# Substitutions at the interface of a minibinder with a nitroreductase family protein

The target is a nitroreductase family protein from the TACK group.

Target sequence: MKLRDIARNRVSAREFSREEIDLGNVLYAIDVARHAPSGANQQPWRFIIVTDPKTKKKIRARCEEAEKRFHENPPENIRRFLLEKGITWRKPFLTDAYALILVFGRKTAPYWIQSVWLSIGYLILALEEVGLASLTYTPSDTSWVHEELGVPEEYVLQTIIPVGKPKHAASVKERIPLLDIIFCGRWGSPCVGLGPQNSGGE

Starting binder sequence: SKFDYDESLLTPSAQQLLKMQGEFFGLNPDDILRALEAKGMTVDEFIDETLEGFDPDEEHTAGGVMRFAKDRLLVLIEEANQ

In silico complex, binder last:
């Protein structure tokens, strides 16, 4: 499978089978992710893998507590939108997914946010490559990581990645056409001769 | 807290947005109102545009809606200060 096919098929999944997964595949994906470039090669990323149901339940409870604050009394237009889209404070994927990967960055490193999110990009593609569903979920409050998980103050939670077997076949997400996002030489200048190829190899 | 604006001239939705942006993100209601007035936009129109631009498939949280609103307001406040 080519990297482009992996990238095309990868979508954010919020519904997981509760099936056990091979944690060797999670280790593979993190091994891919650690090869991302970083400022001054400082490699400021750290990963906590959580599979223990009691710990996942604590993480879910902390995330849901923070989210409830926004649901208590939103503006009426926003309340109607949330109901229409089925957006609630509940985050069942935090317990339904077999594993959680918590991704941290060391805030004292150069370009640490950019470096960590490059690594996350590698990670989510590698998870897709091995047939694992995922999403990047950033909770509204992350202060609890120090108390609950012993994270040092210089490390900042960047995202939580639920990982598991998907419940649904991947659906293609619409993307801006390739030639509409590239220019040659100068902003706005079209790339003559770089048009898309038919599958027939023209 | 004492505001420069008259709350009774705002819809309940407008009042609540200003309150939440202040409480969760520290935005000053007067700055918001001046920025929106400079664009000829009511608070309710701003909310509708925010919701129209929000992608619930990528961010499925109420906090995400409110952060998206905050990010848009910061841009408008900066533009009003030009």
């Amino acid at each position: 499978m080519k990297l482009r096919d992996i990238a095309r098929n990868r979508v954010s999944a919020r519904e997981f089978s509760r099936e056990e997964i091979d944690l060797g595949n999670v280790l593979y994906a993190i091994d891919v992710a650690r090869h991302a470039p970083s400022g001054a090669n400082q490699q400021p990323w750290r990963f906590i893998i959580v599979t223990d149901p009691k710990t996942k339940k604590k993480i879910r409870a902390r995330c849901e507590e923070a989210e409830k604050r926004f649901h208590e009394n939103p503006p009426e237009n926003i309340r109607r939108f949330l109901l229409e889209k089925g957006i609630t404070w509940r985050k069942p994927f935090l317990t339904d997914a077999y594993a959680l990967i918590l991704v941290f960055g060391r805030k004292t490193a150069p370009y640490w946010i950019q470096s960590v999110w490059l690594s996350i990009g590698y990670l989510i593609l590698a998870l897709e490559e091995v047939g694992l569903a995922s999403l990047t979920y950033t909770p509204s409050d992350t202060s609890w990581v120090h108390e609950e998980l012993g994270v040092p103050e210089e490390y900042v939670l960047q995202t939580i990645i639920p990982v598991g077997k998907p419940k649904h076949a991947a659906s293609v997400k619409e993307r801006i056409p390739l030639l509409d996002i590239i220019f040659c030489g100068r902003w706005g200048s079209p790339c003559v001769g770089l048009g898309p190829q038919n599958s027939g190899g023209e | 807290s004492k505001f420069d604006y008259d709350e009774s001239l705002l819809t309940p939705s407008a009042q609540q947005l200003l309150k939440m942006q202040g409480e969760f993100f520290g935005l000053n209601p007067d700055d918001i109102l001046r920025a929106l007035e400079a664009k000829g936009m009511t608070v309710d129109e701003f909310i509708d545009e925010t919701l129209e631009g929000f992608d619930p498939d990528e961010e499925h949280t109420a906090g995400g809606v409110m952060r998206f609103a905050k990010d848009r307001l910061l841009v408008l406040i900066e533009e009003a200060n030009q």

All structures, and all judgments of whether a substitution raises, lowers or preserves binding, are computed rather than measured.

## The binder loop before helix 4

Introduced into the starting design, Thr61Ser produces a predicted gain in binding. In this binder loop, Thr61 rests against target Glu67 and Tyr137, whereas serine only grazes target Glu67, Ile87 and Lys91. The lighter contact does not itself explain the gain, although keeping the hydroxyl while removing the methyl branch may let the loop settle more easily. This mutant becomes the running best.

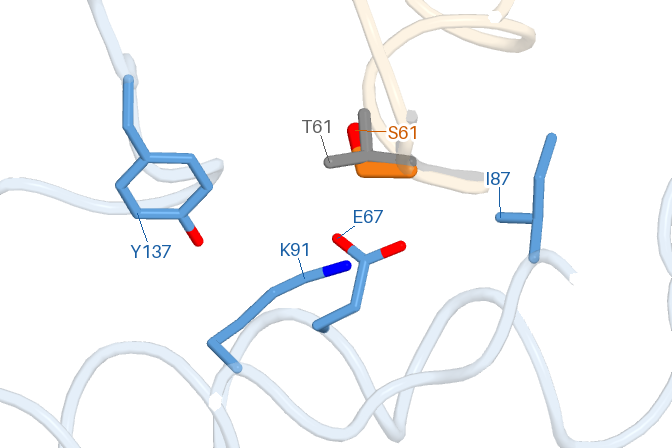
Thr61Ser beside target Glu67, Ile87, Lys91 and Tyr137, with the old side chain in gray, the new one in orange and the target residues in blue. Throughout, dashed lines are the polar contacts of just the one model drawn; the text follows the consensus of the predictions, so the two can differ.

With His60Tyr, the result is a predicted decline in binding. Tyrosine reproduces the contacts of the loop histidine, lying against target Arg14 and Ile87, hydrogen bonding to the backbone of target Gly86 and bonding through its own backbone to target Lys91. Nearby, however, the backbone of binder Glu58 loses its hydrogen bond to target Arg14, which suggests that the larger ring disturbs the loop. The binder keeps His60.

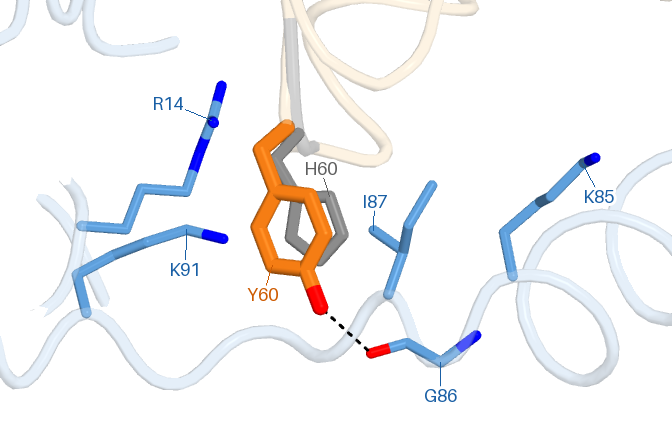
His60Tyr with target Arg14, Lys85, Gly86, Ile87 and Lys91.

Ser61Ala is expected to weaken binding greatly. Alanine gives up the light contacts of serine and merely brushes target Arg14, and the surrounding loop changes partners. Binder Glu59 gains a salt bridge to target Arg10 and a hydrogen bond to target Thr136, but the binder loses the Asp57 backbone bond and His60 packing with target Arg14, as well as the salt bridge from its Glu58 to target Lys173. Since serine and threonine both do better than alanine, a hydroxyl here may help maintain the loop's shape. Ser61 is retained.

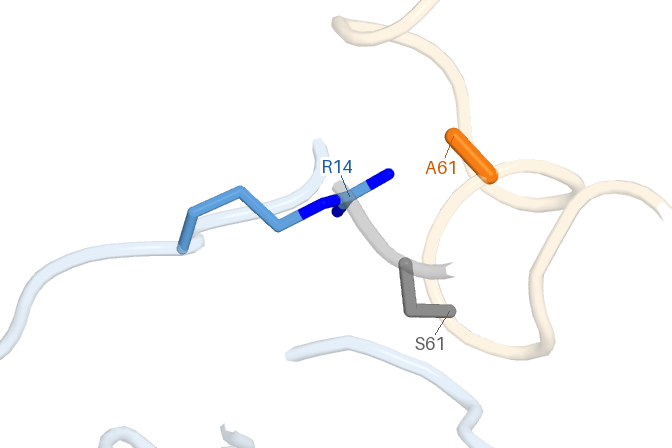
Ser61Ala near target Arg14, with the previous binder superimposed on the new pose.

In the running best, Phe54Trp produces a modelled loss in binding. Phenylalanine at this loop position contacts target Phe81, and tryptophan extends to target Leu82 and Ile87 as well. Although binder Ser61 also gains packing with target Glu67, other binder residues give up contacts: Pro56 with target Lys85, Ala62 with target Leu82, and His60 its hydrogen bond to target Gly86. The bulky indole seems to make room at its neighbours' expense, and it is not carried forward.

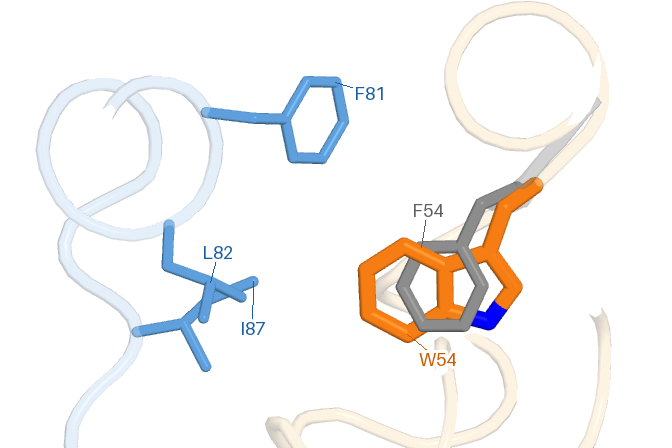
Phe54Trp with target Phe81, Leu82 and Ile87.

## Binder helices 1 and 3

Leu51Gly, in helix 3, brings a steep decline in predicted binding. Leucine covers target Ile78 and Phe81, a hydrophobic patch on a helix. The mutant cannot be placed reliably on the target, so its contacts are unknown. Glycine removes the nonpolar side chain and also tends to destabilize helices, and either effect could contribute. The running best is unchanged.

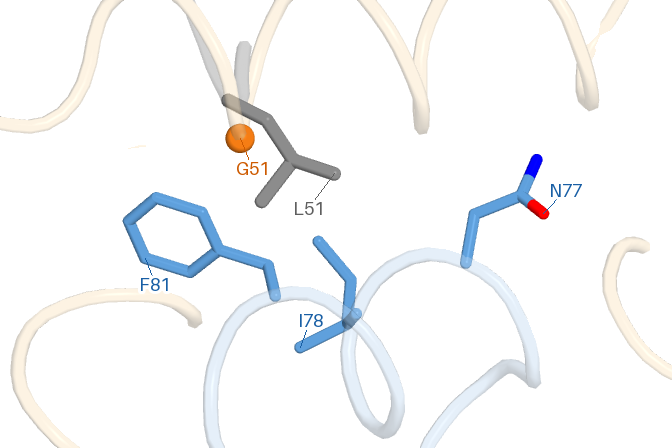
Leu51Gly with target Asn77, Ile78 and Phe81.

The expectation for Leu17Ala + Leu51Tyr is much weaker binding. In the running best, Leu17 of helix 1 leans on target Pro75 while Leu51 meets target Ile78 and Phe81, but the double mutant yields no dependable bound arrangement. Alanine may be too short for the first site, and tyrosine too bulky or polar for the second. Their effects cannot be separated, and neither is kept.

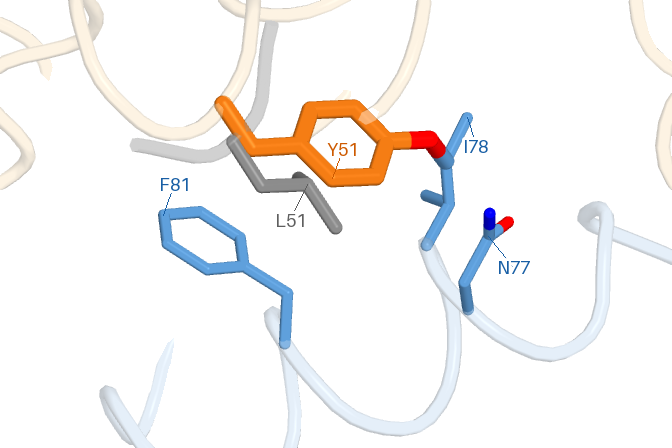
The Leu51Tyr substitution with target Asn77, Ile78 and Phe81.

Placed in the running best, Leu17Pro produces a predicted loss in binding. The leucine's contact with target Pro75 disappears, and proline finds no consistent partner. Binder Ser13 and Gln16 lose their hydrogen bonds to the target backbone at Glu76 and Asn73, respectively, while binder Phe24 picks up target Pro74, Pro75 and Ile78. Proline lacks the amide hydrogen that a regular helix uses, so it probably distorts or shifts helix 1. The substitution is dropped.

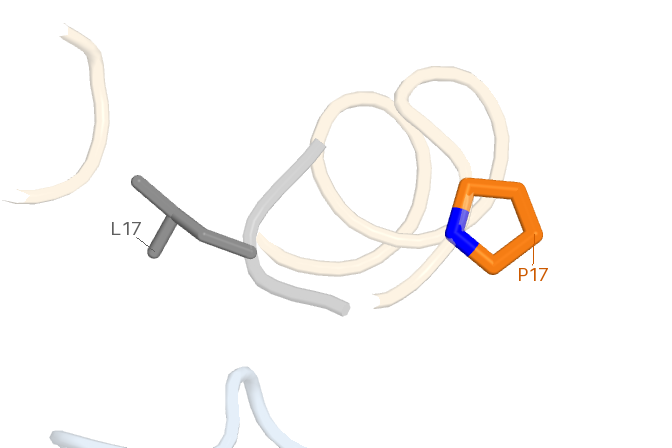
Leu17Pro, with the previous binder superimposed on the new pose and no target residue near enough to be drawn.

When Ile47Gly is introduced, computed binding falls sharply. Isoleucine projects from helix 3 onto target Asn77 and Ile78, and without it the binder's position on the target becomes uncertain. As at binder position 51, glycine plausibly costs both hydrophobic packing and helix stability. Ile47 stays in the binder.

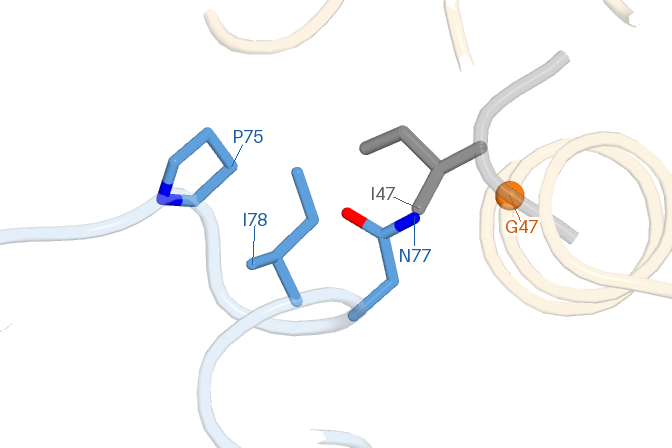
Ile47Gly with target Pro75, Asn77 and Ile78.

Ser13Tyr is predicted to weaken binding markedly. The small helix 1 serine sits against target Pro75 and hydrogen bonds to the backbone of target Glu76. Tyrosine lies along target Glu76 and Asn77 without that bond, and binder Leu17 loses target Pro75. New contacts, including a hydrogen bond from binder Asp48 to target Asn77, do not compensate. A short hydroxyl side chain appears better suited to this close approach to the target backbone, and Ser13 is retained.

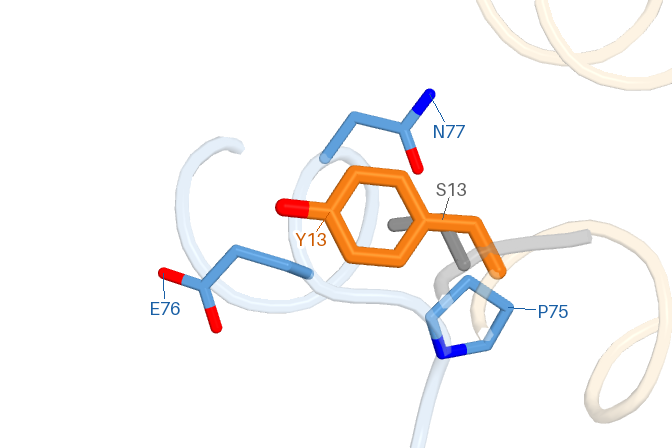
Ser13Tyr with target Pro75, Glu76 and Asn77.

## Binder helices 3 and 4 and their connecting loop

Introduced together into helix 4, Ala62Glu + Val65Ile produce a large predicted loss in binding. Binder Ala62 nestles among target Phe70, His71 and Leu82, with its backbone hydrogen bonded to target Glu67. Glutamate leaves this site, forming salt bridges with target Arg14 and Lys91 and touching target Tyr137. Isoleucine keeps the valine's contact with target Ile78 and adds target Phe81 and Leu82, while binder Pro56 and His60 lose some of their earlier contacts. A long, charged side chain may fit the alanine site poorly, but neither substitution is tested alone. Both are discarded.

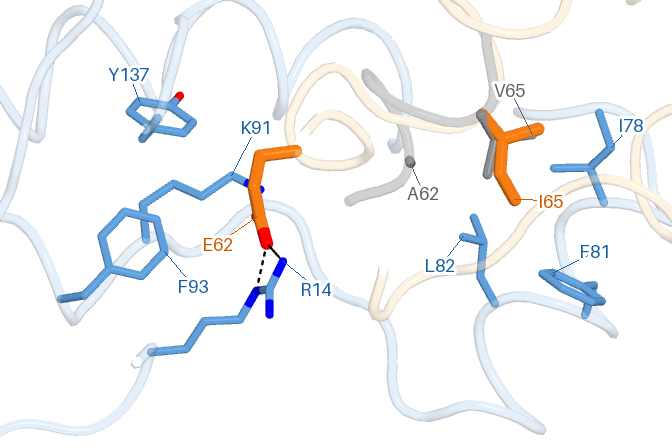
Ala62Glu + Val65Ile with target Arg14, Ile78, Phe81, Leu82, Lys91 and Tyr137, the previous binder being superimposed on the new pose.

With Asp48Asn + Glu59Lys, the result is a pronounced decline in modelled binding. Before and after, position 48 in binder helix 3 only skims target Asn77, and loop position 59 only skims target Arg14. Elsewhere, the backbone of binder Pro56 gains a hydrogen bond to target Arg14, and binder Arg67 loses its bond to target Ser140. These changes hardly explain so large an effect. The pair does make the binder more positive, which may be unfavorable near target Arg14, Lys91 and Lys173. Neither substitution is adopted.

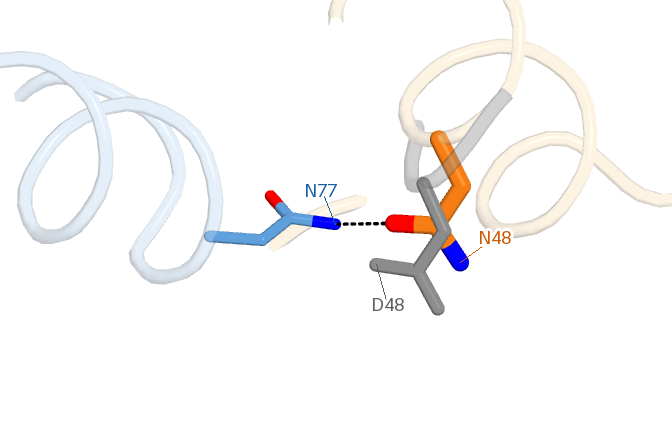
The Asp48Asn substitution beside target Asn77.

The prediction for Leu51Met is that it weakens binding severely. Methionine preserves the leucine's contacts with target Ile78 and Phe81 and also reaches target Asn77, which binder Ile47 relinquishes. This small exchange leaves the size of the loss unexplained. Taken with the glycine and tyrosine mutants, the result suggests that this helix 3 site depends on leucine's branched shape as well as its hydrophobicity. Leu51 remains.

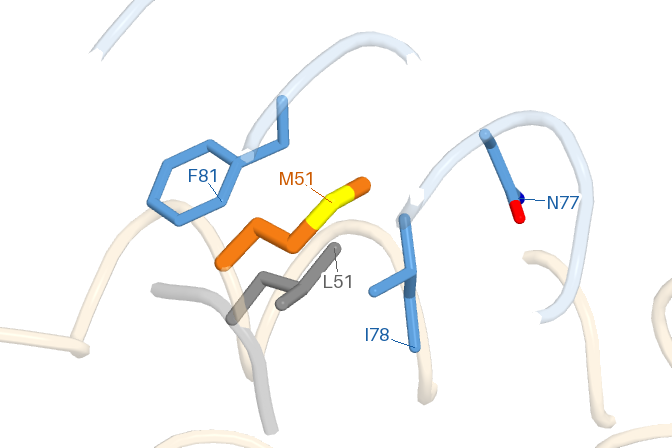
Leu51Met with target Asn77, Ile78 and Phe81.

## Binder helices 1 and 4 around target Phe70

Introduced into the running best, Met66Phe produces a computed gain in binding. The helix 4 methionine contacts only target Phe70, whereas phenylalanine also reaches target Pro74, Pro75 and Ile78. Binder Ala62 loses its contact with target Phe70, but the broad, rigid ring probably covers this nonpolar surface better than a flexible chain does. The mutant becomes the running best, carrying Ser61 and Phe66.

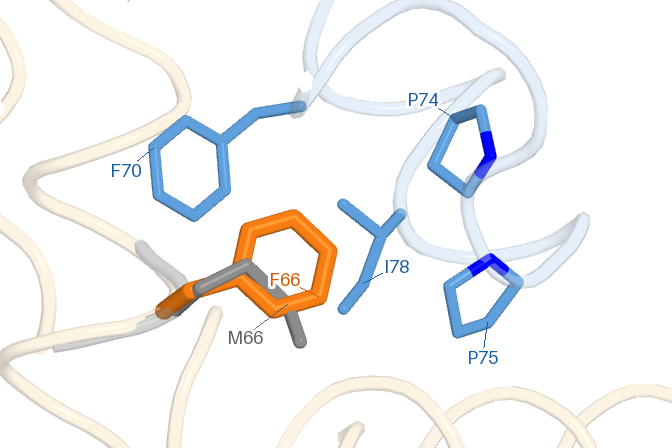
Met66Phe with target Phe70, Pro74, Pro75 and Ile78.

Adding Leu17Phe + Gly63Tyr gives an improvement in predicted binding. In helix 1, phenylalanine keeps the contact with target Pro75 and adds target Ile78. In helix 4, tyrosine preserves the glycine's backbone hydrogen bond to target Glu67 and lays a side chain against target Phe70, Pro139 and Ser140. Binder Glu23 gains a salt bridge to target Arg69, although binder Met20 and Phe66 lose target Pro74 and binder Phe25 loses target Phe70. Both rings may fill available space, but neither can be credited alone. The pair joins the running best.

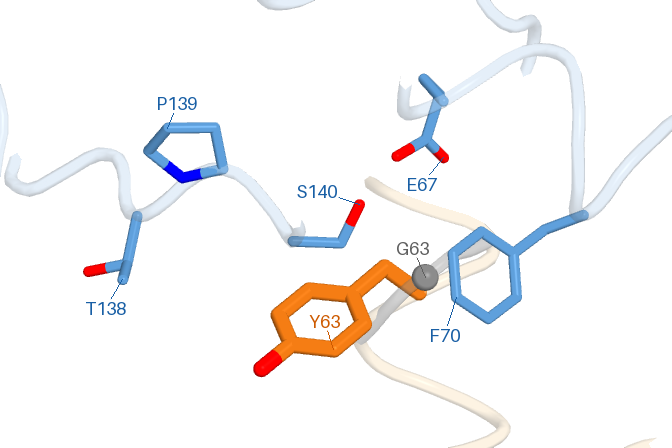
The Gly63Tyr substitution with target Glu67, Phe70, Thr138, Pro139 and Ser140.

Ala62Val is expected to weaken binding greatly. Valine keeps the backbone bond to target Glu67 and the contacts with target His71 and Leu82, and adds target Phe70 and Thr88. Some contacts appear elsewhere, but binder Glu23 loses its salt bridge, and binder Gln16 and Glu58 lose their packing against target Asn73 and Lys173, respectively. A beta-branched residue may crowd the site or strain helix 4, and the earlier glutamate mutant is also consistent with limited room here. Ala62 is retained.

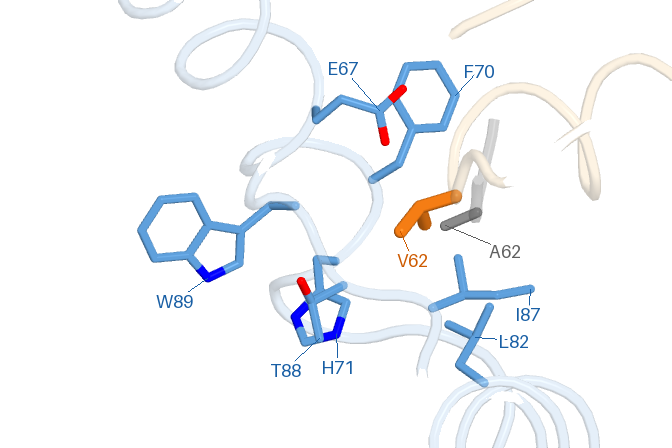
Ala62Val with target Glu67, Phe70, His71, Leu82 and Thr88.

## The interface as a whole

The best design overall is Leu17Phe + Thr61Ser + Gly63Tyr + Met66Phe. It is predicted to bind far better than the starting design, and its interface is modelled with confidence.

Final binder sequence: SKFDYDESLLTPSAQQFLKMQGEFFGLNPDDILRALEAKGMTVDEFIDETLEGFDPDEEHSAYGVFRFAKDRLLVLIEEANQ

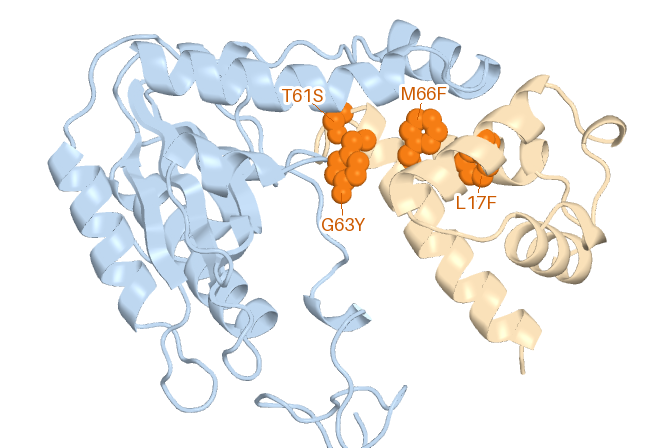
The final complex, with the target in pale blue, the binder in pale orange and the side chains that differ from the start as orange spheres.

The predictions favor a binder that covers the nonpolar surface formed by target Phe70, Pro75, Ile78 and Phe81. On the binder, this calls for branched aliphatic residues at Ile47 and Leu51, an aromatic ring at position 66, and Phe17 and Tyr63, which are supported only as a pair. Small side chains are preferred at binder Ser13, Ser61 and Ala62, with a hydroxyl at the first two. The favored loop keeps Phe54, His60 and its acidic residues, engaging target Arg14 and Lys91 through its backbone and target Lys173 through salt bridges.

The predictions disfavor glycine at binder positions 47 and 51, methionine at 51, proline at 17, alanine at 61 and the larger residues tried at 13, 54, 60 and 62. Added positive charge near the target's basic residues may also be costly. Extra bulk appears useful where it extends nonpolar packing while leaving the surrounding hydrogen bonds and salt bridges in place.